The target was an SH3b domain-containing protein.

Target sequence: MNTFFNALTYSMLLISVLPLAAQAQTTDQQGNYYSNETPIKSAYSRAAGSLWRVIVANGLNCRRSASLQSPIVRTYLTGTLLEVEVYRGGSDEVLVNPLDENGRPWMPVRGKNIEDVCYVRANSRYIQPVIK

Starting minibinder sequence: GPKELFEEFLKVKGKAQKEAAKILADGKDPKKKLIKLHNDFRAEWRNFREQFRYNFSGPEADFYYSQMNKLAIALYMAIIRLIDLYD

Predicted complex (target, then binder):
Amino acid sequence: MNTFFNALTYSMLLISVLPLAAQAQTTDQQGNYYSNETPIKSAYSRAAGSLWRVIVANGLNCRRSASLQSPIVRTYLTGTLLEVEVYRGGSDEVLVNPLDENGRPWMPVRGKNIEDVCYVRANSRYIQPVIK
Amino acid sequence: GPKELFEEFLKVKGKAQKEAAKILADGKDPKKKLIKLHNDFRAEWRNFREQFRYNFSGPEADFYYSQMNKLAIALYMAIIRLIDLYD
């Protein structure tokens, strides 16, 4: 089992390239978003970020880092449009959400200034991608 | 220039691939170590994106920037799939 399993693992790493387009809005069975790209981007002229919407009824806390242990910096009302923080955007870009200590993804949200980035749980219970 | 920065990124990507293989071969706490590797690689990739942003513009820079992002995304998606093996 270990030898066969290890051989399959090494082959996957050696292939090195996985299809990108199918992963843009993929969740796991628990609704987690590991990537944050959407078809609809903000209208910023230099570095457009993907758009997401807060859907949780009581508002969504945004934290200084990707962890439940991190301080809350901001809380977003239901319906708020969130822009993913990117440094150089483009339509061919897929951003990967950082993981907390339990492997759960958190989405970096653009703030008023570049230093105001905060993180929300990237799960379908709390947010949904803007696709139209 | 942008080609040289891209070549530096390839070294960092290669190191991350080797580290993933080592984590799997060692078998000691692989999920936690793969999560850390994923987050470390994401942070390194962000630093390369920043360096491209501050130092270069134009079609050559855009080409290498796009190639870097495609390769980075392929690696971190592979790492996520490896992490899922331990759920």
């Amino acid at each position: 089992m270990n030898t066969f399993f290890n051989a399959l693992t090494y082959s996957m790493l050696l292939i090195s390239v996985l299809p990108l387009a199918a992963q843009a809005q993929t969740t796991d069975q628990q609704g987690n978003y590991y990537s944050n790209e959407t078809p609809i981007k903000s209208a910023y002229s230099r570095a457009a970020g993907s758009l997401w919407r807060v859907i949780v009824a009581n508002g969504l806390n945004c934290r200084r880092s990707a962890s439940l242990q991190s301080p809350i910096v901001r809380t977003y009302l239901t319906g708020t449009l969130l822009e993913v923080e990117v440094y150089r955007g483009g339509s061919d870009e897929v951003l990967v959400n950082p993981l907390d200590e339990n492997g759960r993804p958190w989405m970096p949200v653009r703030g008023k200034n570049i230093e105001d980035v905060c993180y929300v749980r990237a799960n379908s219970r709390y947010i949904q991608p803007v696709i139209k | 220039g942008p080609k040289e920065l891209f070549e530096e990124f390839l070294k960092v990507k290669g190191k991350a691939q080797k580290e993933a293989a080592k984590i799997l071969a060692d078998g000691k706490d692989p999920k936690k170590k793969l999560i850390k590797l994923h987050n470390d690689f994401r942070a390194e990739w962000r630093n390369f994106r920043e360096q491209f942003r501050y130092n270069f513009s134009g079609p050559e820079a855009d080409f290498y920037y796009s190639q870097m992002n495609k390769l980075a995304i392929a690696l971190y998606m592979a790492i996520i799939r490896l992490i899922d093996l331990y759920d």

All structures and binding outcomes described here were computational predictions rather than measurements.

## Step 1: Lys70Arg

The Lys70Arg variant showed essentially unchanged predicted binding. Lysine, on the binder's third helix, had only grazed the target's Asp92, and arginine kept the positive charge but found no lasting partner. The starting sequence remained the working design.

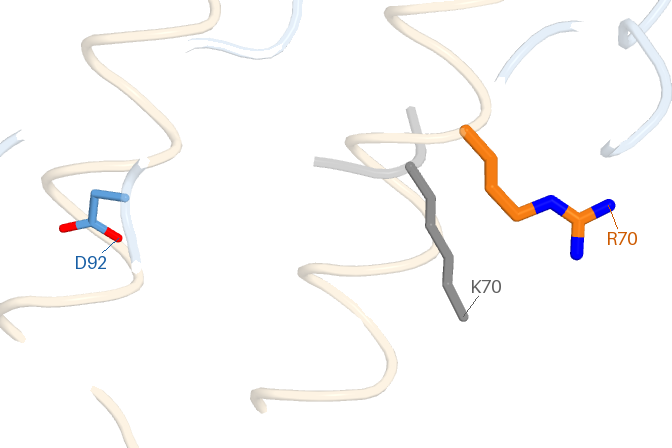
Lys70Arg beside target Asp92, with the old side chain in gray, the new one in orange and the target residue in blue. Each close-up shows one of several predicted models, with close polar atoms joined by dashes; the text counts only contacts that most of the models share.

## Step 2: Leu85Tyr

Leu85Tyr did not appreciably change modelled binding. Neither side chain engaged the target from this site near the binder's C-terminus. The binder settled differently, bringing its Arg49 against the target's Tyr87, but the mutation was not kept.

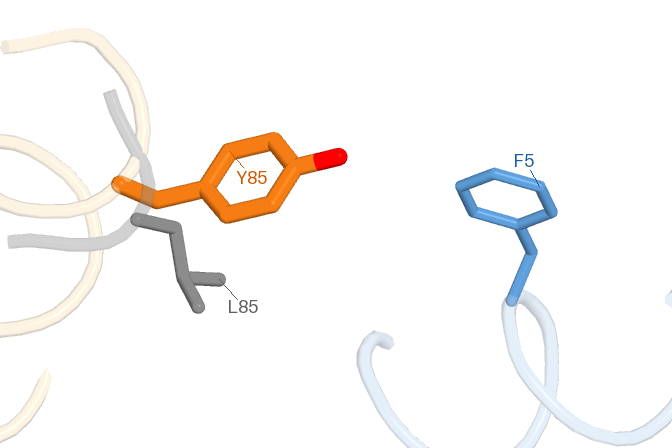
Leu85Tyr, shown with target Phe5.

## Step 3: Asn69Tyr

Relative to the working design, Asn69Tyr left the predicted association about the same. Asparagine had brushed the target's Glu93 from the third helix, whereas tyrosine lay against Glu93 and Val94 and hydrogen-bonded to the Val94 backbone. The extra contacts brought no net benefit, so asparagine stayed.

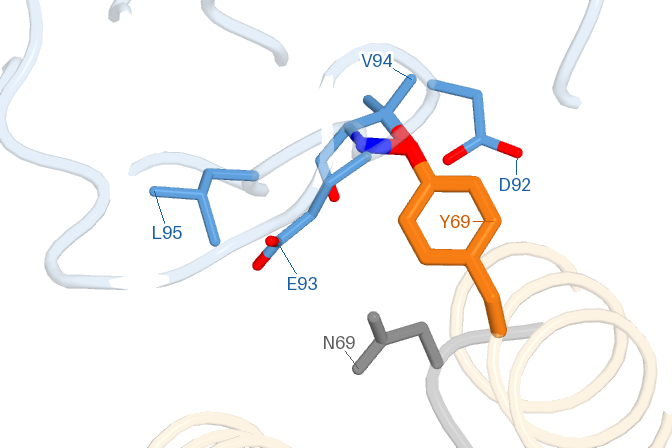
Asn69Tyr with target Asp92, Glu93, Val94 and Leu95.

## Step 4: Arg53Met

Arg53Met was worth a look because it hardly moved predicted binding. Arginine, on the second helix, had rested against the target's Tyr87, while methionine only skimmed target Gly90 in an altered pose. That arginine contact therefore seemed dispensable, though the mutation was not adopted.

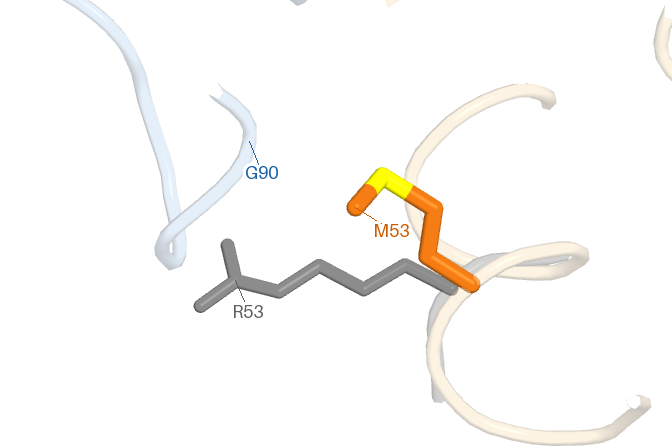
Arg53Met near target Gly90, with the old binder laid onto the new pose.

## Step 5: Arg42Glu

Given Arg42Glu, the model expected diminished binding. From the second helix, arginine had hydrogen-bonded to the backbone of the target's Val96 and leaned on Pro98. With glutamate, the binder could not be placed reliably. A carboxylate cannot donate a hydrogen bond to a backbone carbonyl, which may have contributed. Arg42 was retained.

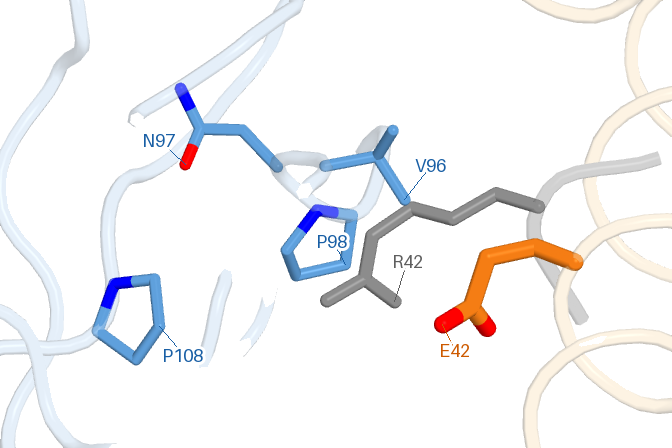
Arg42Glu with target Val96, Asn97, Pro98 and Pro108.

## Step 6: Tyr76Leu

Against the target, Tyr76Leu made for a far better predicted binder. Both side chains reached the target's Val96 from the third helix, but the binder repositioned and its Ile35 picked up target Asn102. The smaller, nonpolar leucine may have fitted the valine more comfortably, although the contacts alone did not explain so large a gain. Leu76 entered the working design.

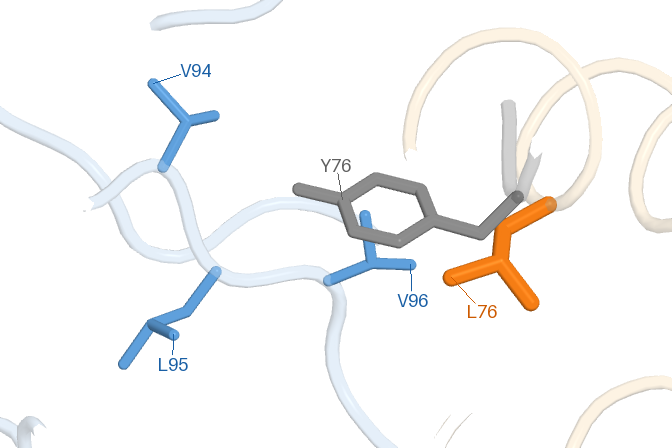
Tyr76Leu with target Val94, Leu95 and Val96.

## Step 7: Asn39Met

The Asn39Met variant showed reduced predicted binding. Asparagine, on the second helix, had touched the target's Leu99 and hydrogen-bonded to its backbone. Methionine, lacking the amide, gave up that bond and met target Glu101 instead. The binder's Ile35 and Glu50 also lost contacts, and its Asp87 approached the like-charged target Asp28. Any of these could have contributed, and the mutation was dropped.

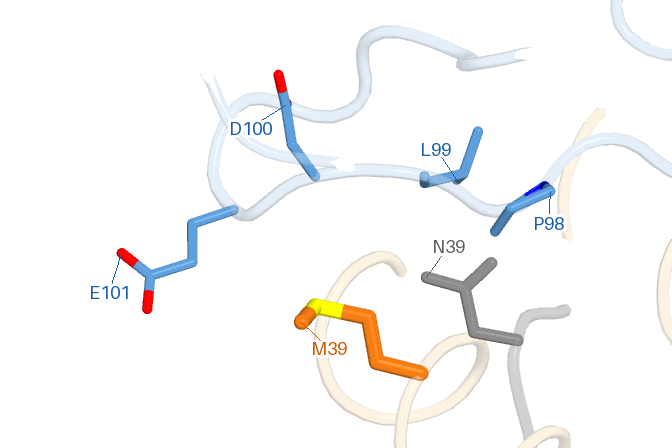
Asn39Met with target Pro98, Leu99, Asp100 and Glu101.

## Step 8: His38Thr

His38Thr hurt modelled binding badly. The histidine ring, on the second helix, had sat against the target's Leu99, which the shorter threonine scarcely reached. No other contact changes stood out, suggesting that covering this hydrophobic loop residue mattered greatly. His38 stayed.

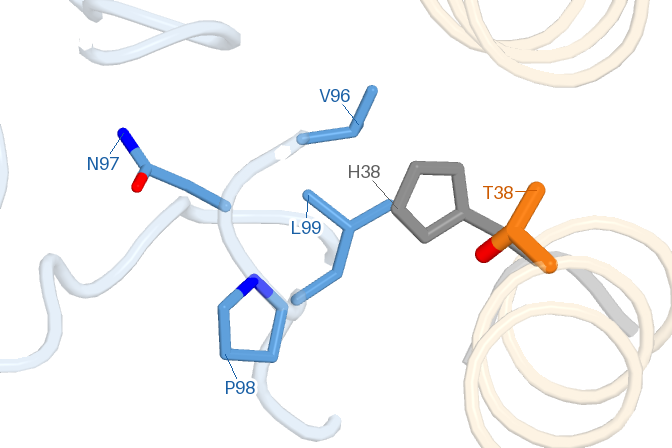
His38Thr with target Val96, Asn97, Pro98 and Leu99.

## Step 9: Asn39Trp

Relative to the working design, Asn39Trp weakened the predicted association. Tryptophan preserved the hydrogen bond to the target's Leu99 backbone and spread over Ala66, Pro98 and Leu99, while the binder's His38 and Asn69 gained hydrogen bonds. These contacts did not account for the loss, though the bulky ring may have forced a less favorable fit. Asn39 was kept.

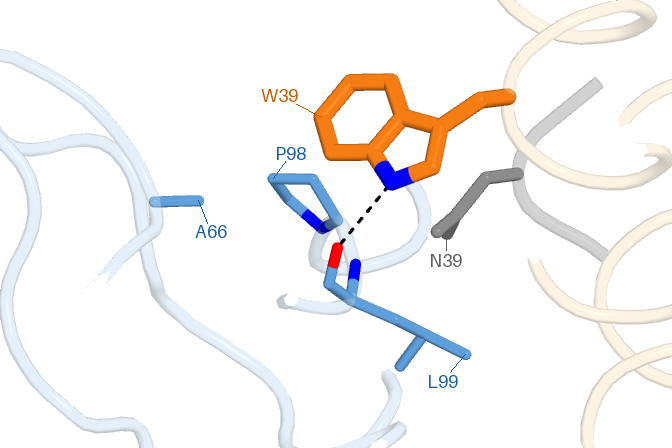
Asn39Trp with target Ala66, Pro98 and Leu99.

## Step 10: Asp84Gln

Asp84Gln deserved attention because it improved predicted binding. Aspartate, late in the third helix, had held a negative charge close to the target's Asp28. Neutral glutamine made only light contact with target Asp28 and Tyr34, so relief of repulsion was the likeliest explanation. Gln84 joined Leu76 in the working design.

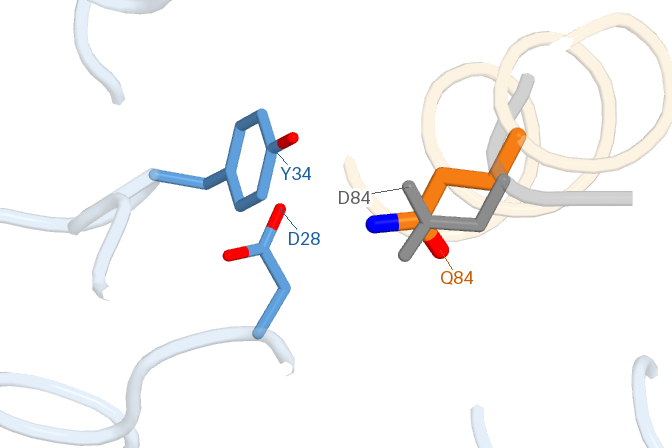
Asp84Gln with target Asp28 and Tyr34.

## Step 11: Arg46Leu

Given Arg46Leu, the model expected improved binding. Both residues met the target's Tyr87 from the second helix, but leucine perhaps suited the ring better by offering a compact, uncharged surface. As the binder adjusted, its Glu50 left that tyrosine and its His38 gained a hydrogen bond to the target's Asn97 backbone, which may also have helped. Leu46 was carried forward.

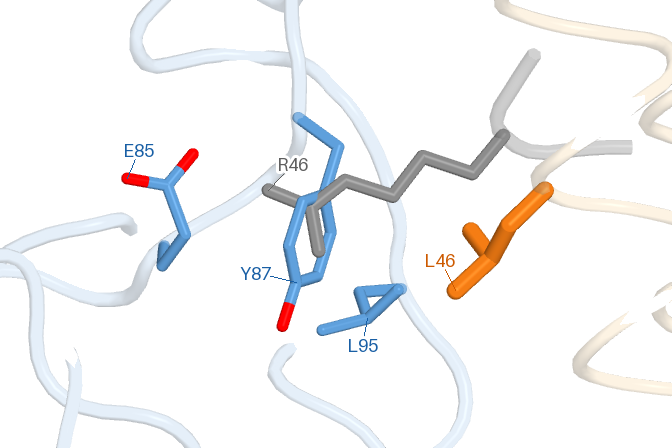
Arg46Leu with target Glu85, Tyr87 and Leu95.

## Step 12: Ala78Tyr

Ala78Tyr made for a binder of much the same predicted strength. Alanine had no consistent target partner at this third-helix position, and even the much larger tyrosine acquired none. The working design kept alanine.

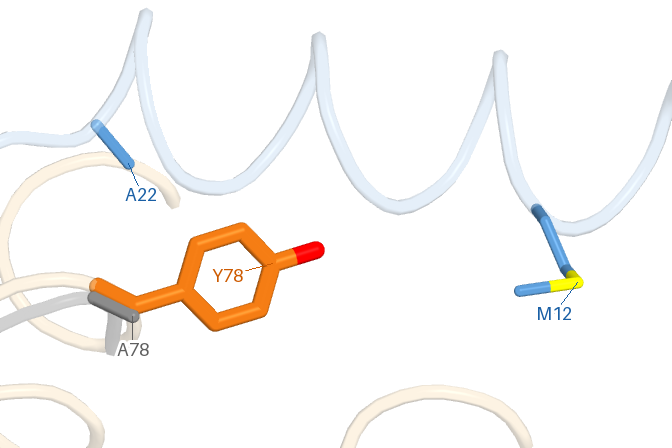
Ala78Tyr with target Met12 and Ala22.

## Step 13: Arg42Phe

The Arg42Phe variant showed sharply reduced predicted binding. Phenylalanine lay against the target's Val96 and Pro98 but could not reproduce arginine's hydrogen bond to the Val96 backbone. The binder's His38, Arg49 and Tyr65 also lost hydrogen bonds, to target Asn97, Val86 and Glu93 respectively. Nonpolar contact was apparently no substitute, and the mutation was rejected.

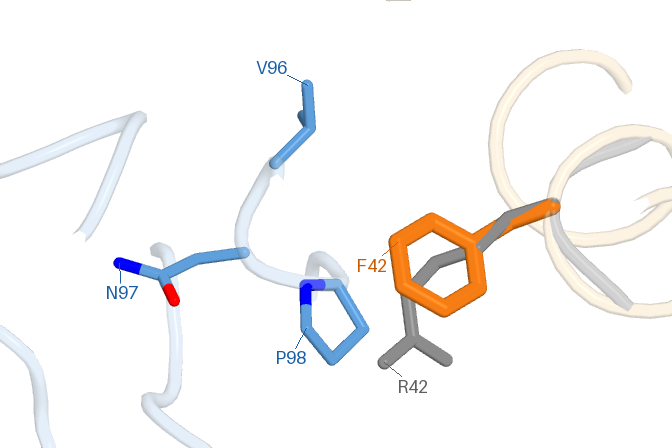
Arg42Phe with target Val96, Asn97 and Pro98, the old binder laid onto the new pose.

## Step 14: Arg42Lys

Arg42Lys hurt computed binding severely. Lysine preserved the charge, the bond to the target's Val96 backbone and the contacts with Asn97 and Pro98. However, the binder moved, and despite new contacts elsewhere, its His38 and Arg49 lost their bonds to the target backbone. The reach and flat guanidinium group of arginine may have set a geometry that lysine could not hold. Arg42 remained.

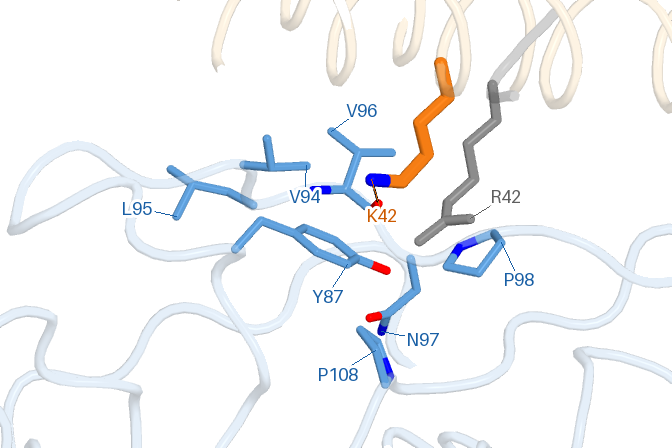
Arg42Lys with target residues including Val96, Asn97 and Pro98.

## Step 15: Ala74Asp

Relative to the working design, Ala74Asp did not noticeably alter the predicted association. Neither residue made lasting contact with the target from the third helix, which probably explained why the charge was tolerated. The binder's Leu46 gained a contact with target Leu95, but the mutation was set aside.

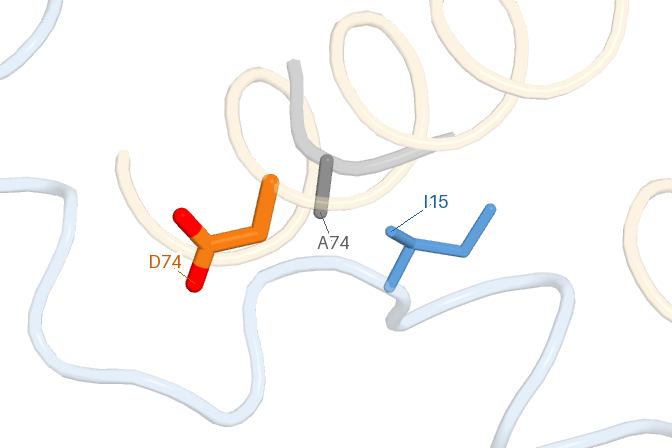
Ala74Asp with target Ile15.

## Step 16: Asn39Met

Asn39Met, now alongside Gln84 and Leu46, was worth another look because it greatly impaired predicted binding. Methionine again forfeited the bond to the target's Leu99 backbone, this time only brushing Leu99 and Asp100. The binder's His38 lost its bond to target Asn97, and its Arg53 and Ile73 parted from target Arg88 and Val94. Disruption across both helices may have explained the heavier penalty than in step 7. Asparagine stayed.

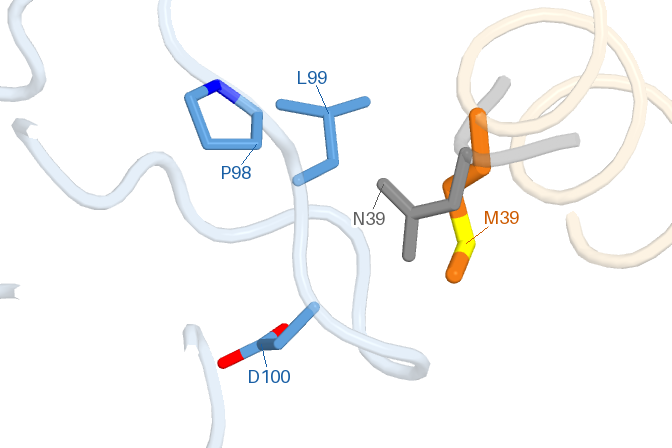
Asn39Met with target Pro98, Leu99 and Asp100.

## Step 17: Arg42Gly

Given Arg42Gly, the model expected greatly diminished binding. Removing the side chain erased its interactions with the target's Val96, Asn97 and Pro98. The binder also lost the hydrogen bond from His38 to target Asn97 and the contact between Arg53 and target Arg88. This supported an anchoring role for Arg42, which was kept.

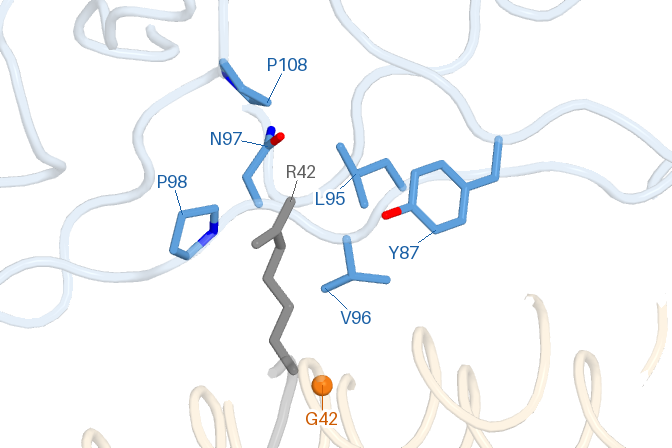
Arg42Gly with target Tyr87, Leu95, Val96, Asn97, Pro98 and Pro108.

## Step 18: Ala74Ile

Against the target, Ala74Ile made for an essentially unchanged binder in the predictions. Unlike alanine, isoleucine reached the target's Leu18, and the binder's Ala78 joined it there. This added hydrophobic contact gave no clear advantage, and the mutation was not adopted.

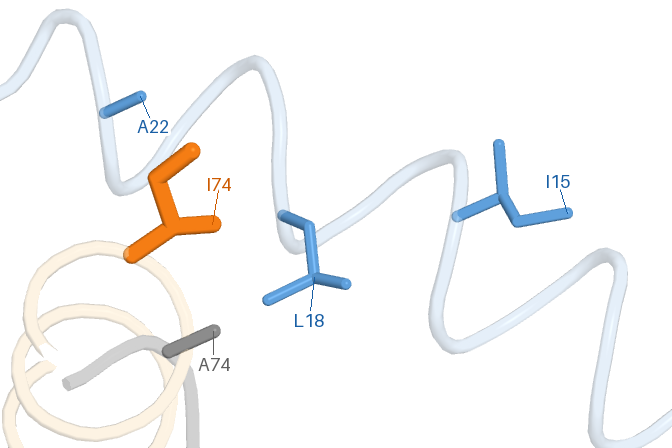
Ala74Ile with target Ile15, Leu18 and Ala22.

## The resulting design

The best design in the series combined Tyr76Leu, Asp84Gln and Arg46Leu. It was predicted to bind far better than the starting sequence, and its interface was modelled with confidence.

Final sequence: GPKELFEEFLKVKGKAQKEAAKILADGKDPKKKLIKLHNDFRAEWLNFREQFRYNFSGPEADFYYSQMNKLAIALLMAIIRLIQLYD

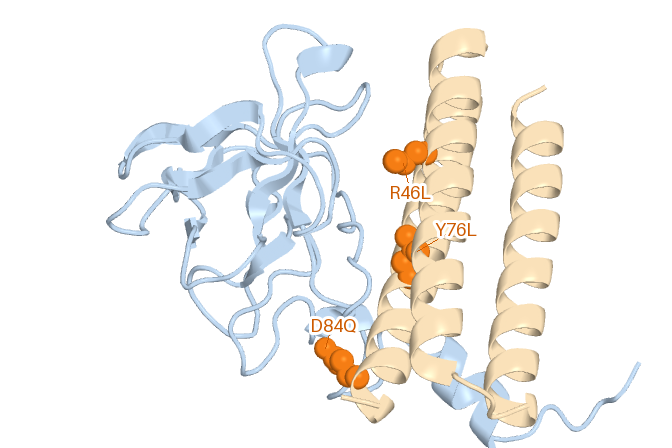
The final complex, with the target in pale blue, the binder in pale orange and the side chains that differ from the start as orange spheres.

## What the predictions favored

The predictions favored a binder whose second helix hydrogen-bonded to the backbone of the target's Val96 to Leu99 loop. Binder Arg42 bonded to Val96, Asn39 to Leu99, and His38 to Asn97 while also covering Leu99. Every replacement tried at these three positions did worse, including lysine at 42 and tryptophan at 39, which kept the local hydrogen bond. Side-chain shape therefore appeared to matter as well.

Around that core, the preferred binder residues were leucine at 76 against target Val96, leucine at 46 against target Tyr87, and neutral glutamine at 84, which in the final model hydrogen-bonded to target Tyr34. Binder Trp45, Ile73, Met77 and Ile80 supplied further nonpolar contact but were never varied.

The predictions argued against disturbing binder positions 38, 39 and 42, and against placing an acidic side chain beside target Asp28. The mutations tried at binder positions 53, 69, 70, 74, 78 and 85 made little difference, even when they added contacts.